# Shaping a minibinder against an OmpR/PhoB-type domain

Our target was an OmpR/PhoB-type domain-containing protein from Beijerinckiaceae. The site spanned helices, strands and loops, on a surface rich in arginine and lysine.

The target's sequence: MMRHLIEIELLTPLRIGDIDLSRETRRITRAGRNIHVSPIEFRLLECLMETPGGILSRTQLLEKVWGSSKIDNRTVDTHISRLRKVLVRDDEADPIKTVRGRGYRLIETFTKDGFNRT

The starting minibinder, 93 residues long: MKELVKEVIDELAELVKSNIDLSPYEDGYGVVEVKDGELSDLDFATVYNIAQSMLYDKLEEELGYEVDEDAEVEQEVYSYMNKIVKAVVEKAQ

The two are predicted to dock like this:
Amino acid sequence: MMRHLIEIELLTPLRIGDIDLSRETRRITRAGRNIHVSPIEFRLLECLMETPGGILSRTQLLEKVWGSSKIDNRTVDTHISRLRKVLVRDDEADPIKTVRGRGYRLIETFTKDGFNRT
Amino acid sequence: MKELVKEVIDELAELVKSNIDLSPYEDGYGVVEVKDGELSDLDFATVYNIAQSMLYDKLEEELGYEVDEDAEVEQEVYSYMNKIVKAVVEKAQ
């Protein structure tokens, strides 16, 4: 794949389940609700959404988000915790799965009044 | 599912209340500290990840297959996770 196609794909808005992420406006909504996050949490969610169903290790997330895998892996866990707290309300399913010993991935979640099927 | 959720809450709350070092658990880290009814962001992640692993283990034993193979069960687990962590904290303090 040409380098220019990779750069264009990085500008493409992302949608997984009930979550929408705009790379251009840096906005996140979940089921139409605005989600306010720090730049770090935005980049974490962006990385997970770019790899739908795929597992990103803590080392991979450190490299992608902090630019260095020499940082303590627990930094990822701290920021995932913060991201979960803003994404998940009341009876909503948490879209972020911890994969034991491997890292994190985004799962597709569904709203009560419908399925995200197209 | 509710019975297994209760088992996870009871078992993990006992570990937290007893100040058991959780680092032997997959994705565990040190001793979790409940202060004023709250967890630090890191301790929250530790309790969350261990609770999830415990629930997956119990479910997979009962079901006879991996939770990852059943999207409906997996989504149900993740609808409980924040409630589980809250209940663990409440029981451990």

Every structure here, and every verdict on binding, came from computation rather than measurement. Each trial made one change to the best design so far, which we will call the parent.

## 1. p.Glu60Trp

Consider first p.Glu60Trp, which was predicted to leave binding alone. The binder's Glu60, in helix 2, only grazed the target's Arg100, and tryptophan found no lasting contact. There was apparently little to lose here, and the parent stayed.

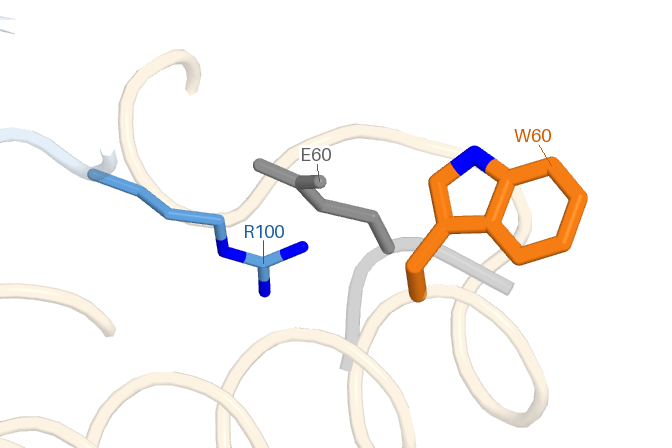
The change p.Glu60Trp beside Arg100, with the old side chain gray, the new one orange and the target blue. Only one of the repeated predictions is pictured each time, with dashes for its possible hydrogen bonds; the text goes by what most predictions agree on, which may be fewer bonds.

## 2. p.Asp57Gly

The change p.Asp57Gly rendered the binder less potent in the model. Asp57, a turn earlier in helix 2, had formed a salt bridge with the target's Arg100. Glycine offered no replacement and may also have loosened the helix. We kept the aspartate.

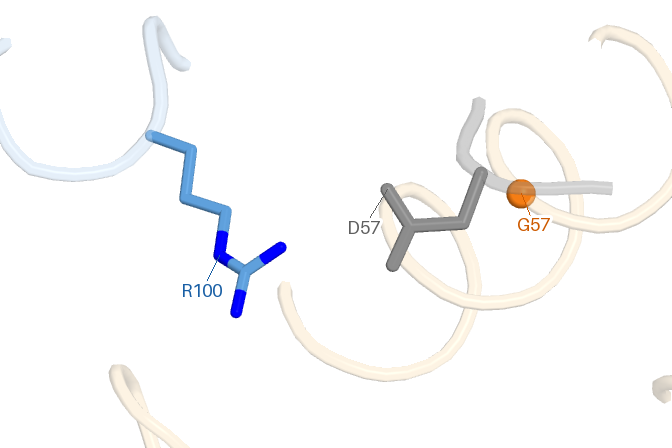
The change p.Asp57Gly with the target's Arg100.

## 3. p.Asp68Glu

When introduced into the binder, p.Asp68Glu had no real effect on predicted binding. The longer side chain lost this loop's salt bridge to the target's Lys97, while the binder's Ser53 gained a hydrogen bond to Arg100. That gain, or the preserved negative charge, may have cushioned the loss. The parent stood.

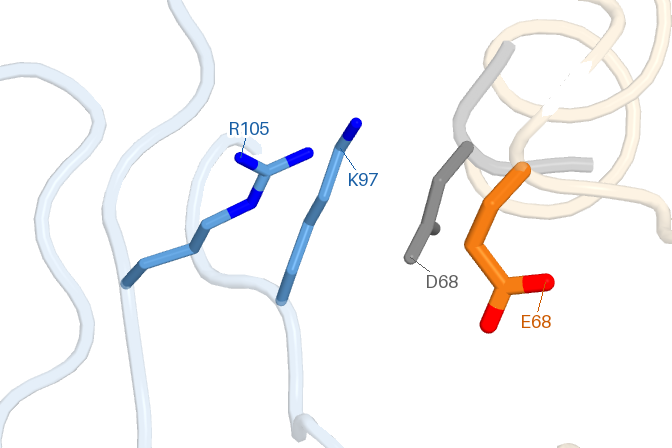
The change p.Asp68Glu with the target's Lys97 and Arg105.

## 4. p.Tyr48His

Set against the parent, p.Tyr48His came out flat for computed binding. Like tyrosine, histidine at this helix 2 position rested against the target's Arg84 and hydrogen-bonded to Asp94. Either polar ring seemed able to do the job, and tyrosine remained.

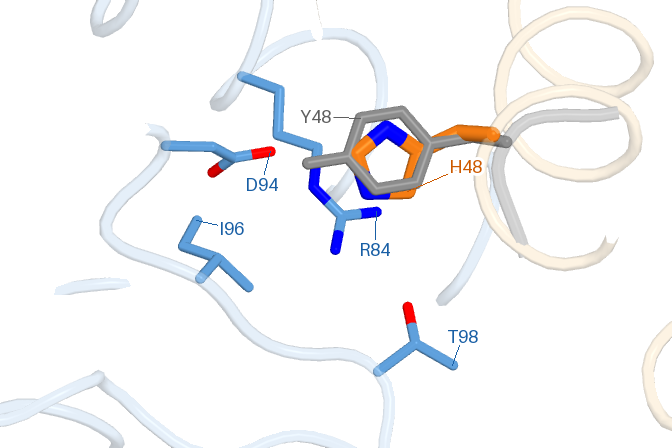
The change p.Tyr48His with the target's Arg84, Asp94, Ile96 and Thr98.

## 5. p.Gln75Asn

Consider p.Gln75Asn, which was predicted to improve binding. Gln75, in helix 3, had leaned on the target's Phe110. The shorter asparagine kept that contact and added a hydrogen bond to the Phe110 backbone, while the binder's Ala45 gained a backbone hydrogen bond with Ser81. The binder may have settled more snugly overall. This became the parent.

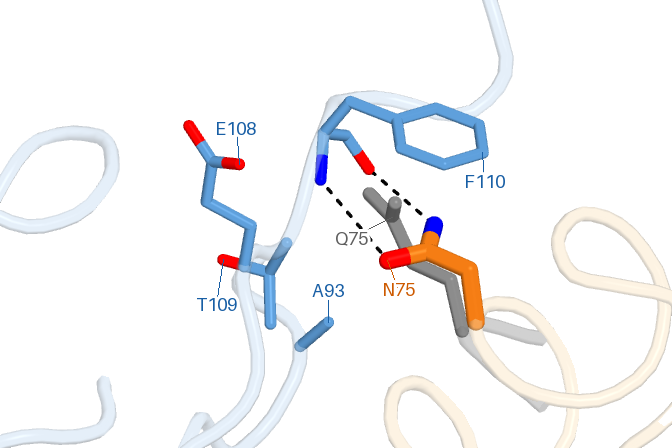
The change p.Gln75Asn with the target's Ala93, Glu108, Thr109 and Phe110.

## 6. p.Asp68Asn

The change p.Asp68Asn made the binder far less potent, by prediction. The salt bridge to the target's Lys97 became a neutral hydrogen bond, and the binder's Tyr78 and Ser79 lost touch with Ile107 and Ala93, respectively. Since glutamate had been tolerated without the bridge, the charge itself probably mattered. Asp68 stayed.

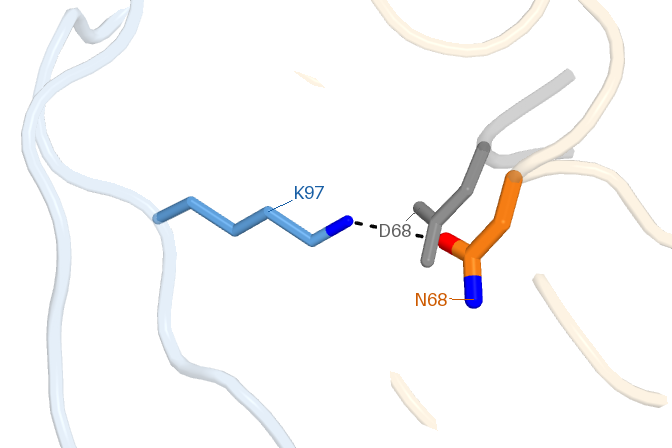
The change p.Asp68Asn with the target's Lys97.

## 7. p.Glu74Gln

Once introduced, p.Glu74Gln severely impaired modelled binding. From helix 3, Glu74 had formed salt bridges with the target's Lys97 and Arg105, whereas glutamine merely brushed them and Ile107. The binder also lost its Ala45 bond to Ser81 and its Asn75 packing against Phe110. With the shape nearly unchanged, the missing charge was the likely cause. We kept the parent.

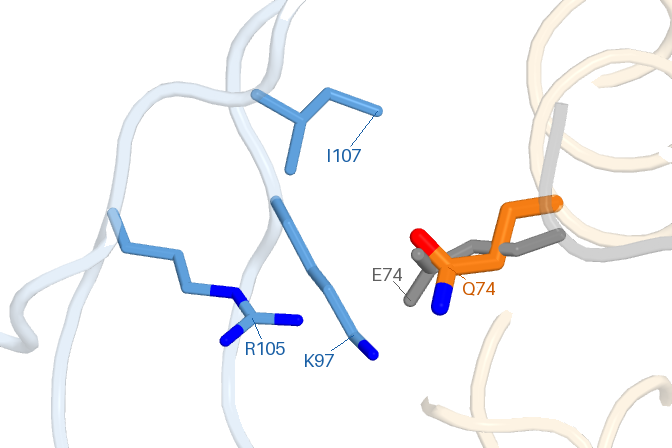
The change p.Glu74Gln with the target's Lys97, Arg105 and Ile107.

## 8. p.Asn75Met

For p.Asn75Met, the computed comparison with the parent was level. Methionine gave up the hydrogen bond to the target's Phe110 backbone but lay against both Thr109 and Phe110. Broader packing may have made up the difference, so that bond did not appear essential. Asparagine was retained.

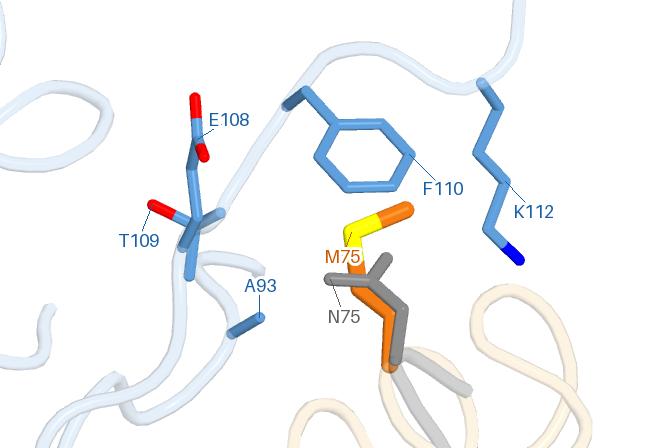
The change p.Asn75Met with the target's Ala93, Glu108 to Phe110, and Lys112.

## 9. p.Asp27Gly

Now take p.Asp27Gly, which was predicted to worsen binding greatly. From its loop, Asp27 had made a salt bridge with the target's Arg58 and a hydrogen bond to the Gly101 backbone. Glycine held neither. The binder's Glu26 picked up a bond to that backbone, but this apparently could not replace the charged anchor. The change was dropped.

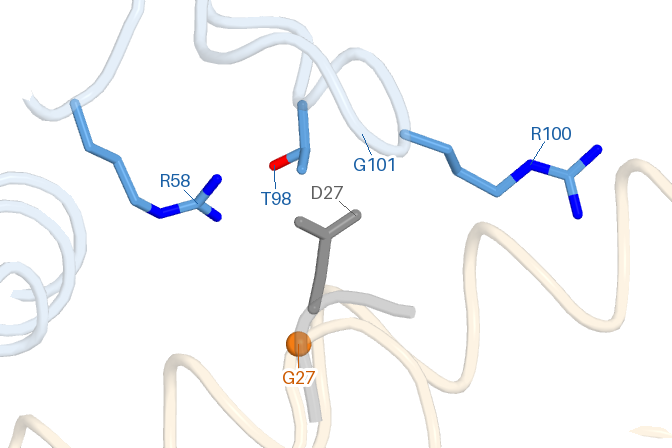
The change p.Asp27Gly with the target's Arg58, Thr98, Arg100 and Gly101.

## 10. p.Glu26Tyr

The change p.Glu26Tyr left the binder neither more nor less potent in the model. Glu26 had nestled against the target's Arg100 and Gly101, and tyrosine kept only the Arg100 contact. This acid had formed no salt bridge, which may explain why its charge was dispensable. The parent remained.

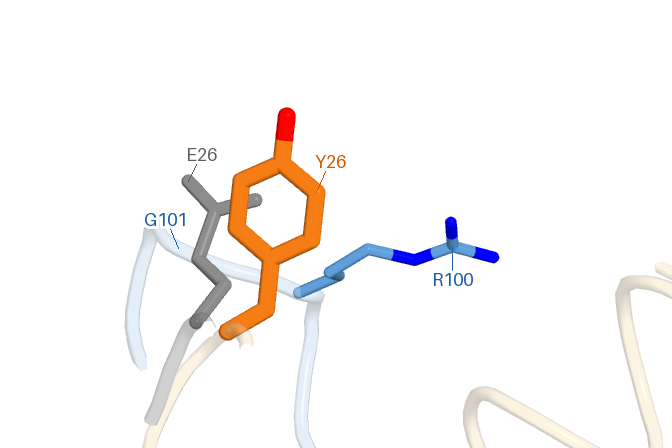
The change p.Glu26Tyr with the target's Arg100 and Gly101.

## 11. p.Leu42Trp

When placed in the binder, p.Leu42Trp sharply impaired predicted binding. Leu42, in helix 2, had sat against the target's Arg74. With tryptophan, the complex could not be modelled reliably, so its contacts were unknown. The large ring may simply have lacked room. Leucine stayed.

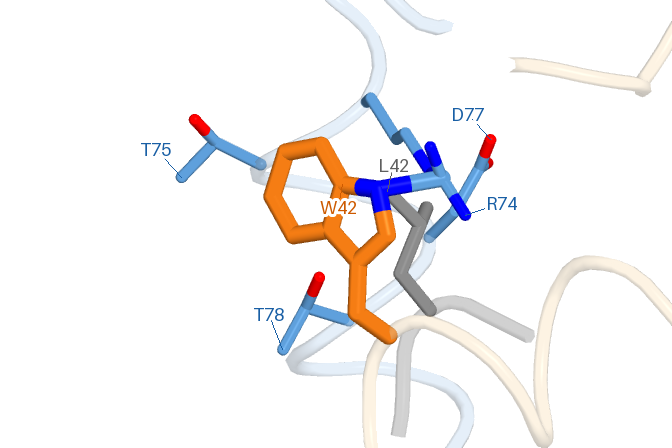
The change p.Leu42Trp with the target's Arg74, Thr75, Asp77 and Thr78.

## 12. p.Tyr56Asp

Compared with the parent, p.Tyr56Asp was neutral for computed binding. Tyr56, in helix 2, had skimmed the target's Lys97 and Arg100, and aspartate only skimmed Lys97. Among other shifts, the binder's Asp68 switched its salt bridge from Lys97 to Arg105. An added acid near basic residues thus brought no automatic reward, and we kept tyrosine.

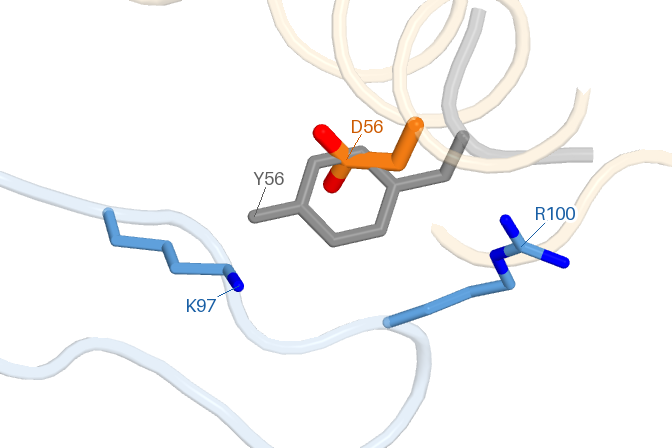
The change p.Tyr56Asp with the target's Lys97 and Arg100.

## 13. p.Glu26Pro

Consider p.Glu26Pro, which was predicted to strengthen binding. Like tyrosine earlier, proline touched the target's Arg100 but not Gly101, and the binder's Ser53 stopped packing against Arg100. The contacts did not explain the gain, though proline may have stiffened the loop carrying Asp27. This became the parent.

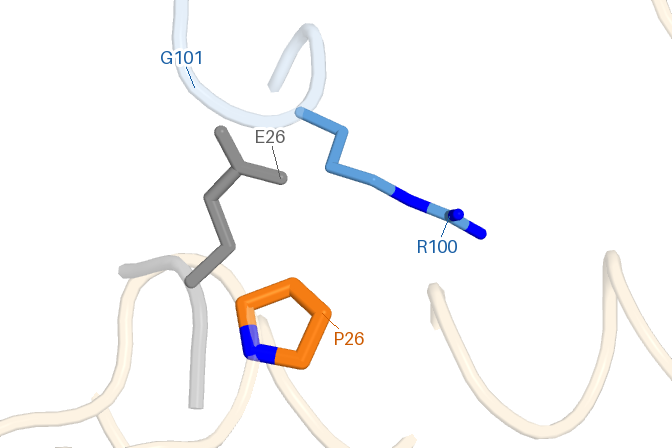
The change p.Glu26Pro with the target's Arg100 and Gly101.

## 14. p.Asn82Phe

The change p.Asn82Phe rendered the binder more potent, by prediction. Asn82, in helix 3, had scarcely reached the target's Val88. Phenylalanine settled against Arg84, Lys85 and Val88, plausibly exploiting the long hydrocarbon stems of the basic side chains. The binder's Lys83 also gained a salt bridge to Asp91, while its Lys86 lost one to Asp90. We carried the change forward.

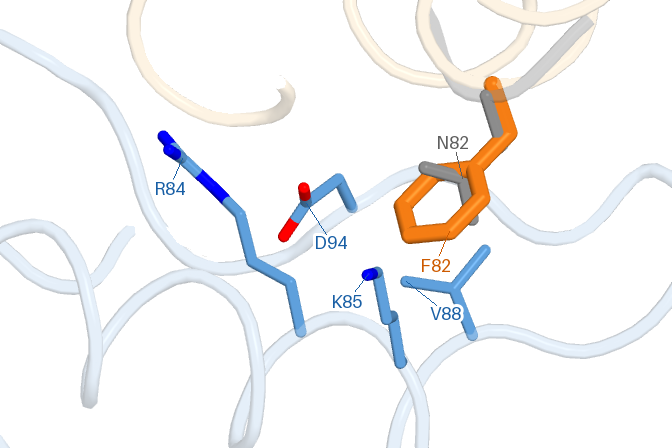
The change p.Asn82Phe with the target's Arg84, Lys85, Val88 and Asp94.

## 15. p.Phe82Pro

Introduced into that parent, p.Phe82Pro greatly impaired modelled binding. Proline reached only the target's Val88, and the binder lost the backbone hydrogen bonds linking Ser53 with Arg100 and Asn75 with Phe110. Besides shrinking the contact, proline probably distorted helix 3, since it cannot donate a helical hydrogen bond. Phenylalanine stayed.

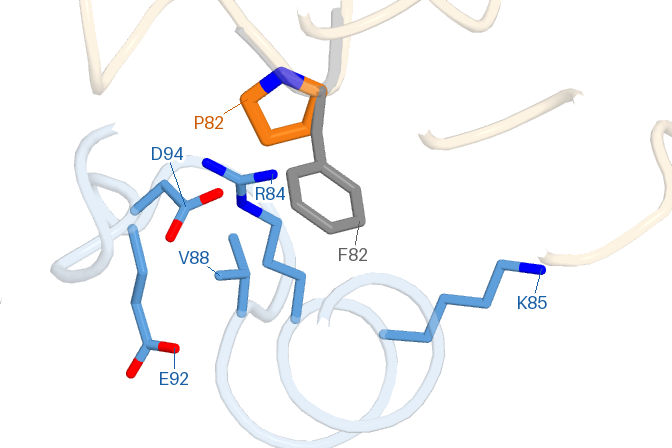
The change p.Phe82Pro with the target's Arg84, Lys85, Val88, Glu92 and Asp94.

## 16. p.Asp41Glu

Against the parent, p.Asp41Glu was negative for computed binding. Asp41, in helix 2, had formed salt bridges with the target's Arg82 and Lys85, alongside contacts with Thr78 and Ser81. Glutamate still touched all of them but lost the Arg82 bridge, suggesting that its extra length misplaced the charge. The parent stood.

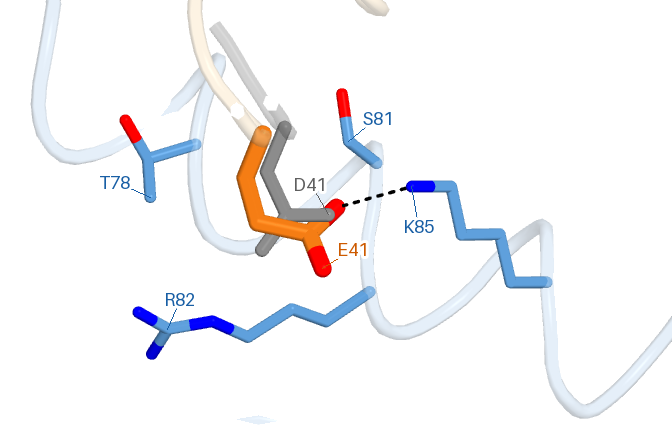
The change p.Asp41Glu with the target's Thr78, Ser81, Arg82 and Lys85.

## 17. p.Asp41Leu

Take p.Asp41Leu, which was predicted to weaken binding. Leucine fitted against the same target residues and kept the backbone hydrogen bond with Ser81, but could form no salt bridge. New hydrogen bonds from the binder's Tyr29 to Arg58 and Asn75 to the Glu108 backbone apparently did not compensate. Both replacements had lost the Arg82 bridge, hinting at its importance. Asp41 remained.

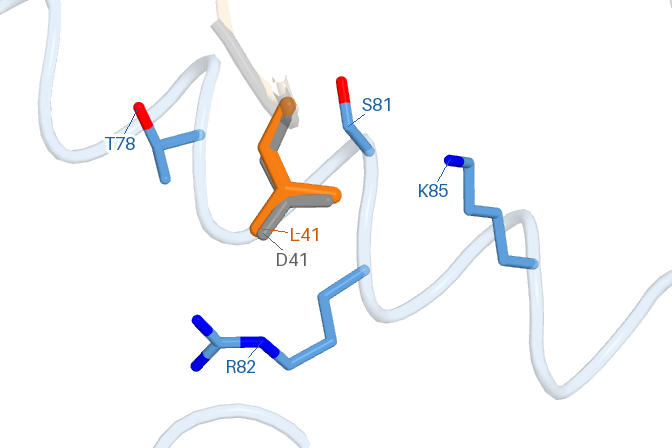
The change p.Asp41Leu with the target's Thr78, Ser81, Arg82 and Lys85.

## What this target wants

The best design carried p.Glu26Pro + p.Gln75Asn + p.Asn82Phe. It was predicted to bind far better than the starting design, with a confidently modelled interface.

Its sequence: MKELVKEVIDELAELVKSNIDLSPYPDGYGVVEVKDGELSDLDFATVYNIAQSMLYDKLEEELGYEVDEDAEVENEVYSYMFKIVKAVVEKAQ

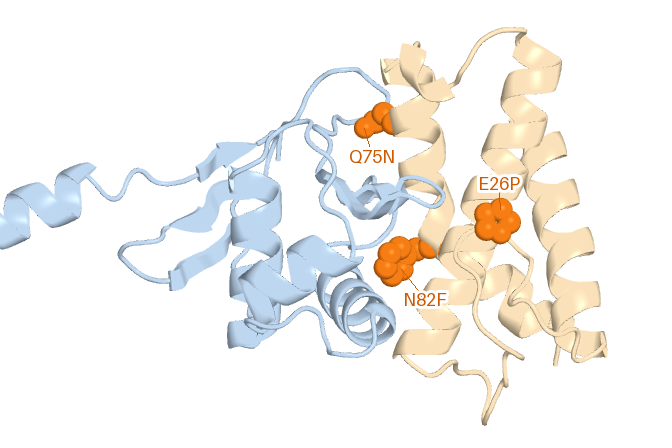
The final complex, with the target pale blue, the binder pale orange and the changed side chains as orange spheres.

Above all, the predictions favored well-placed acids facing the target's basic residues: Asp27 at Arg58, Asp41 at Arg82 and Lys85, Asp57 at Arg100, and Glu74 at Lys97 and Arg105. Binder position 68, near Lys97, accepted either acid, whereas position 41 preferred the shorter one.

Around those anchors, they favored phenylalanine at binder position 82 against the target's Arg84, Lys85 and Val88, asparagine or methionine at 75 against Phe110, a polar ring at 48, and proline in the loop at 26. Positions 56 and 60 tolerated the replacements tried. The binder's Phe44, Ala45, Asn49, Gln52, Ser53 and Tyr78 also lined the interface, but were never varied.

Finally, the predictions argued against neutralizing the anchoring acids, even with similarly shaped amides, against replacing Leu42 with bulky tryptophan, and against putting proline into helix 3 at position 82.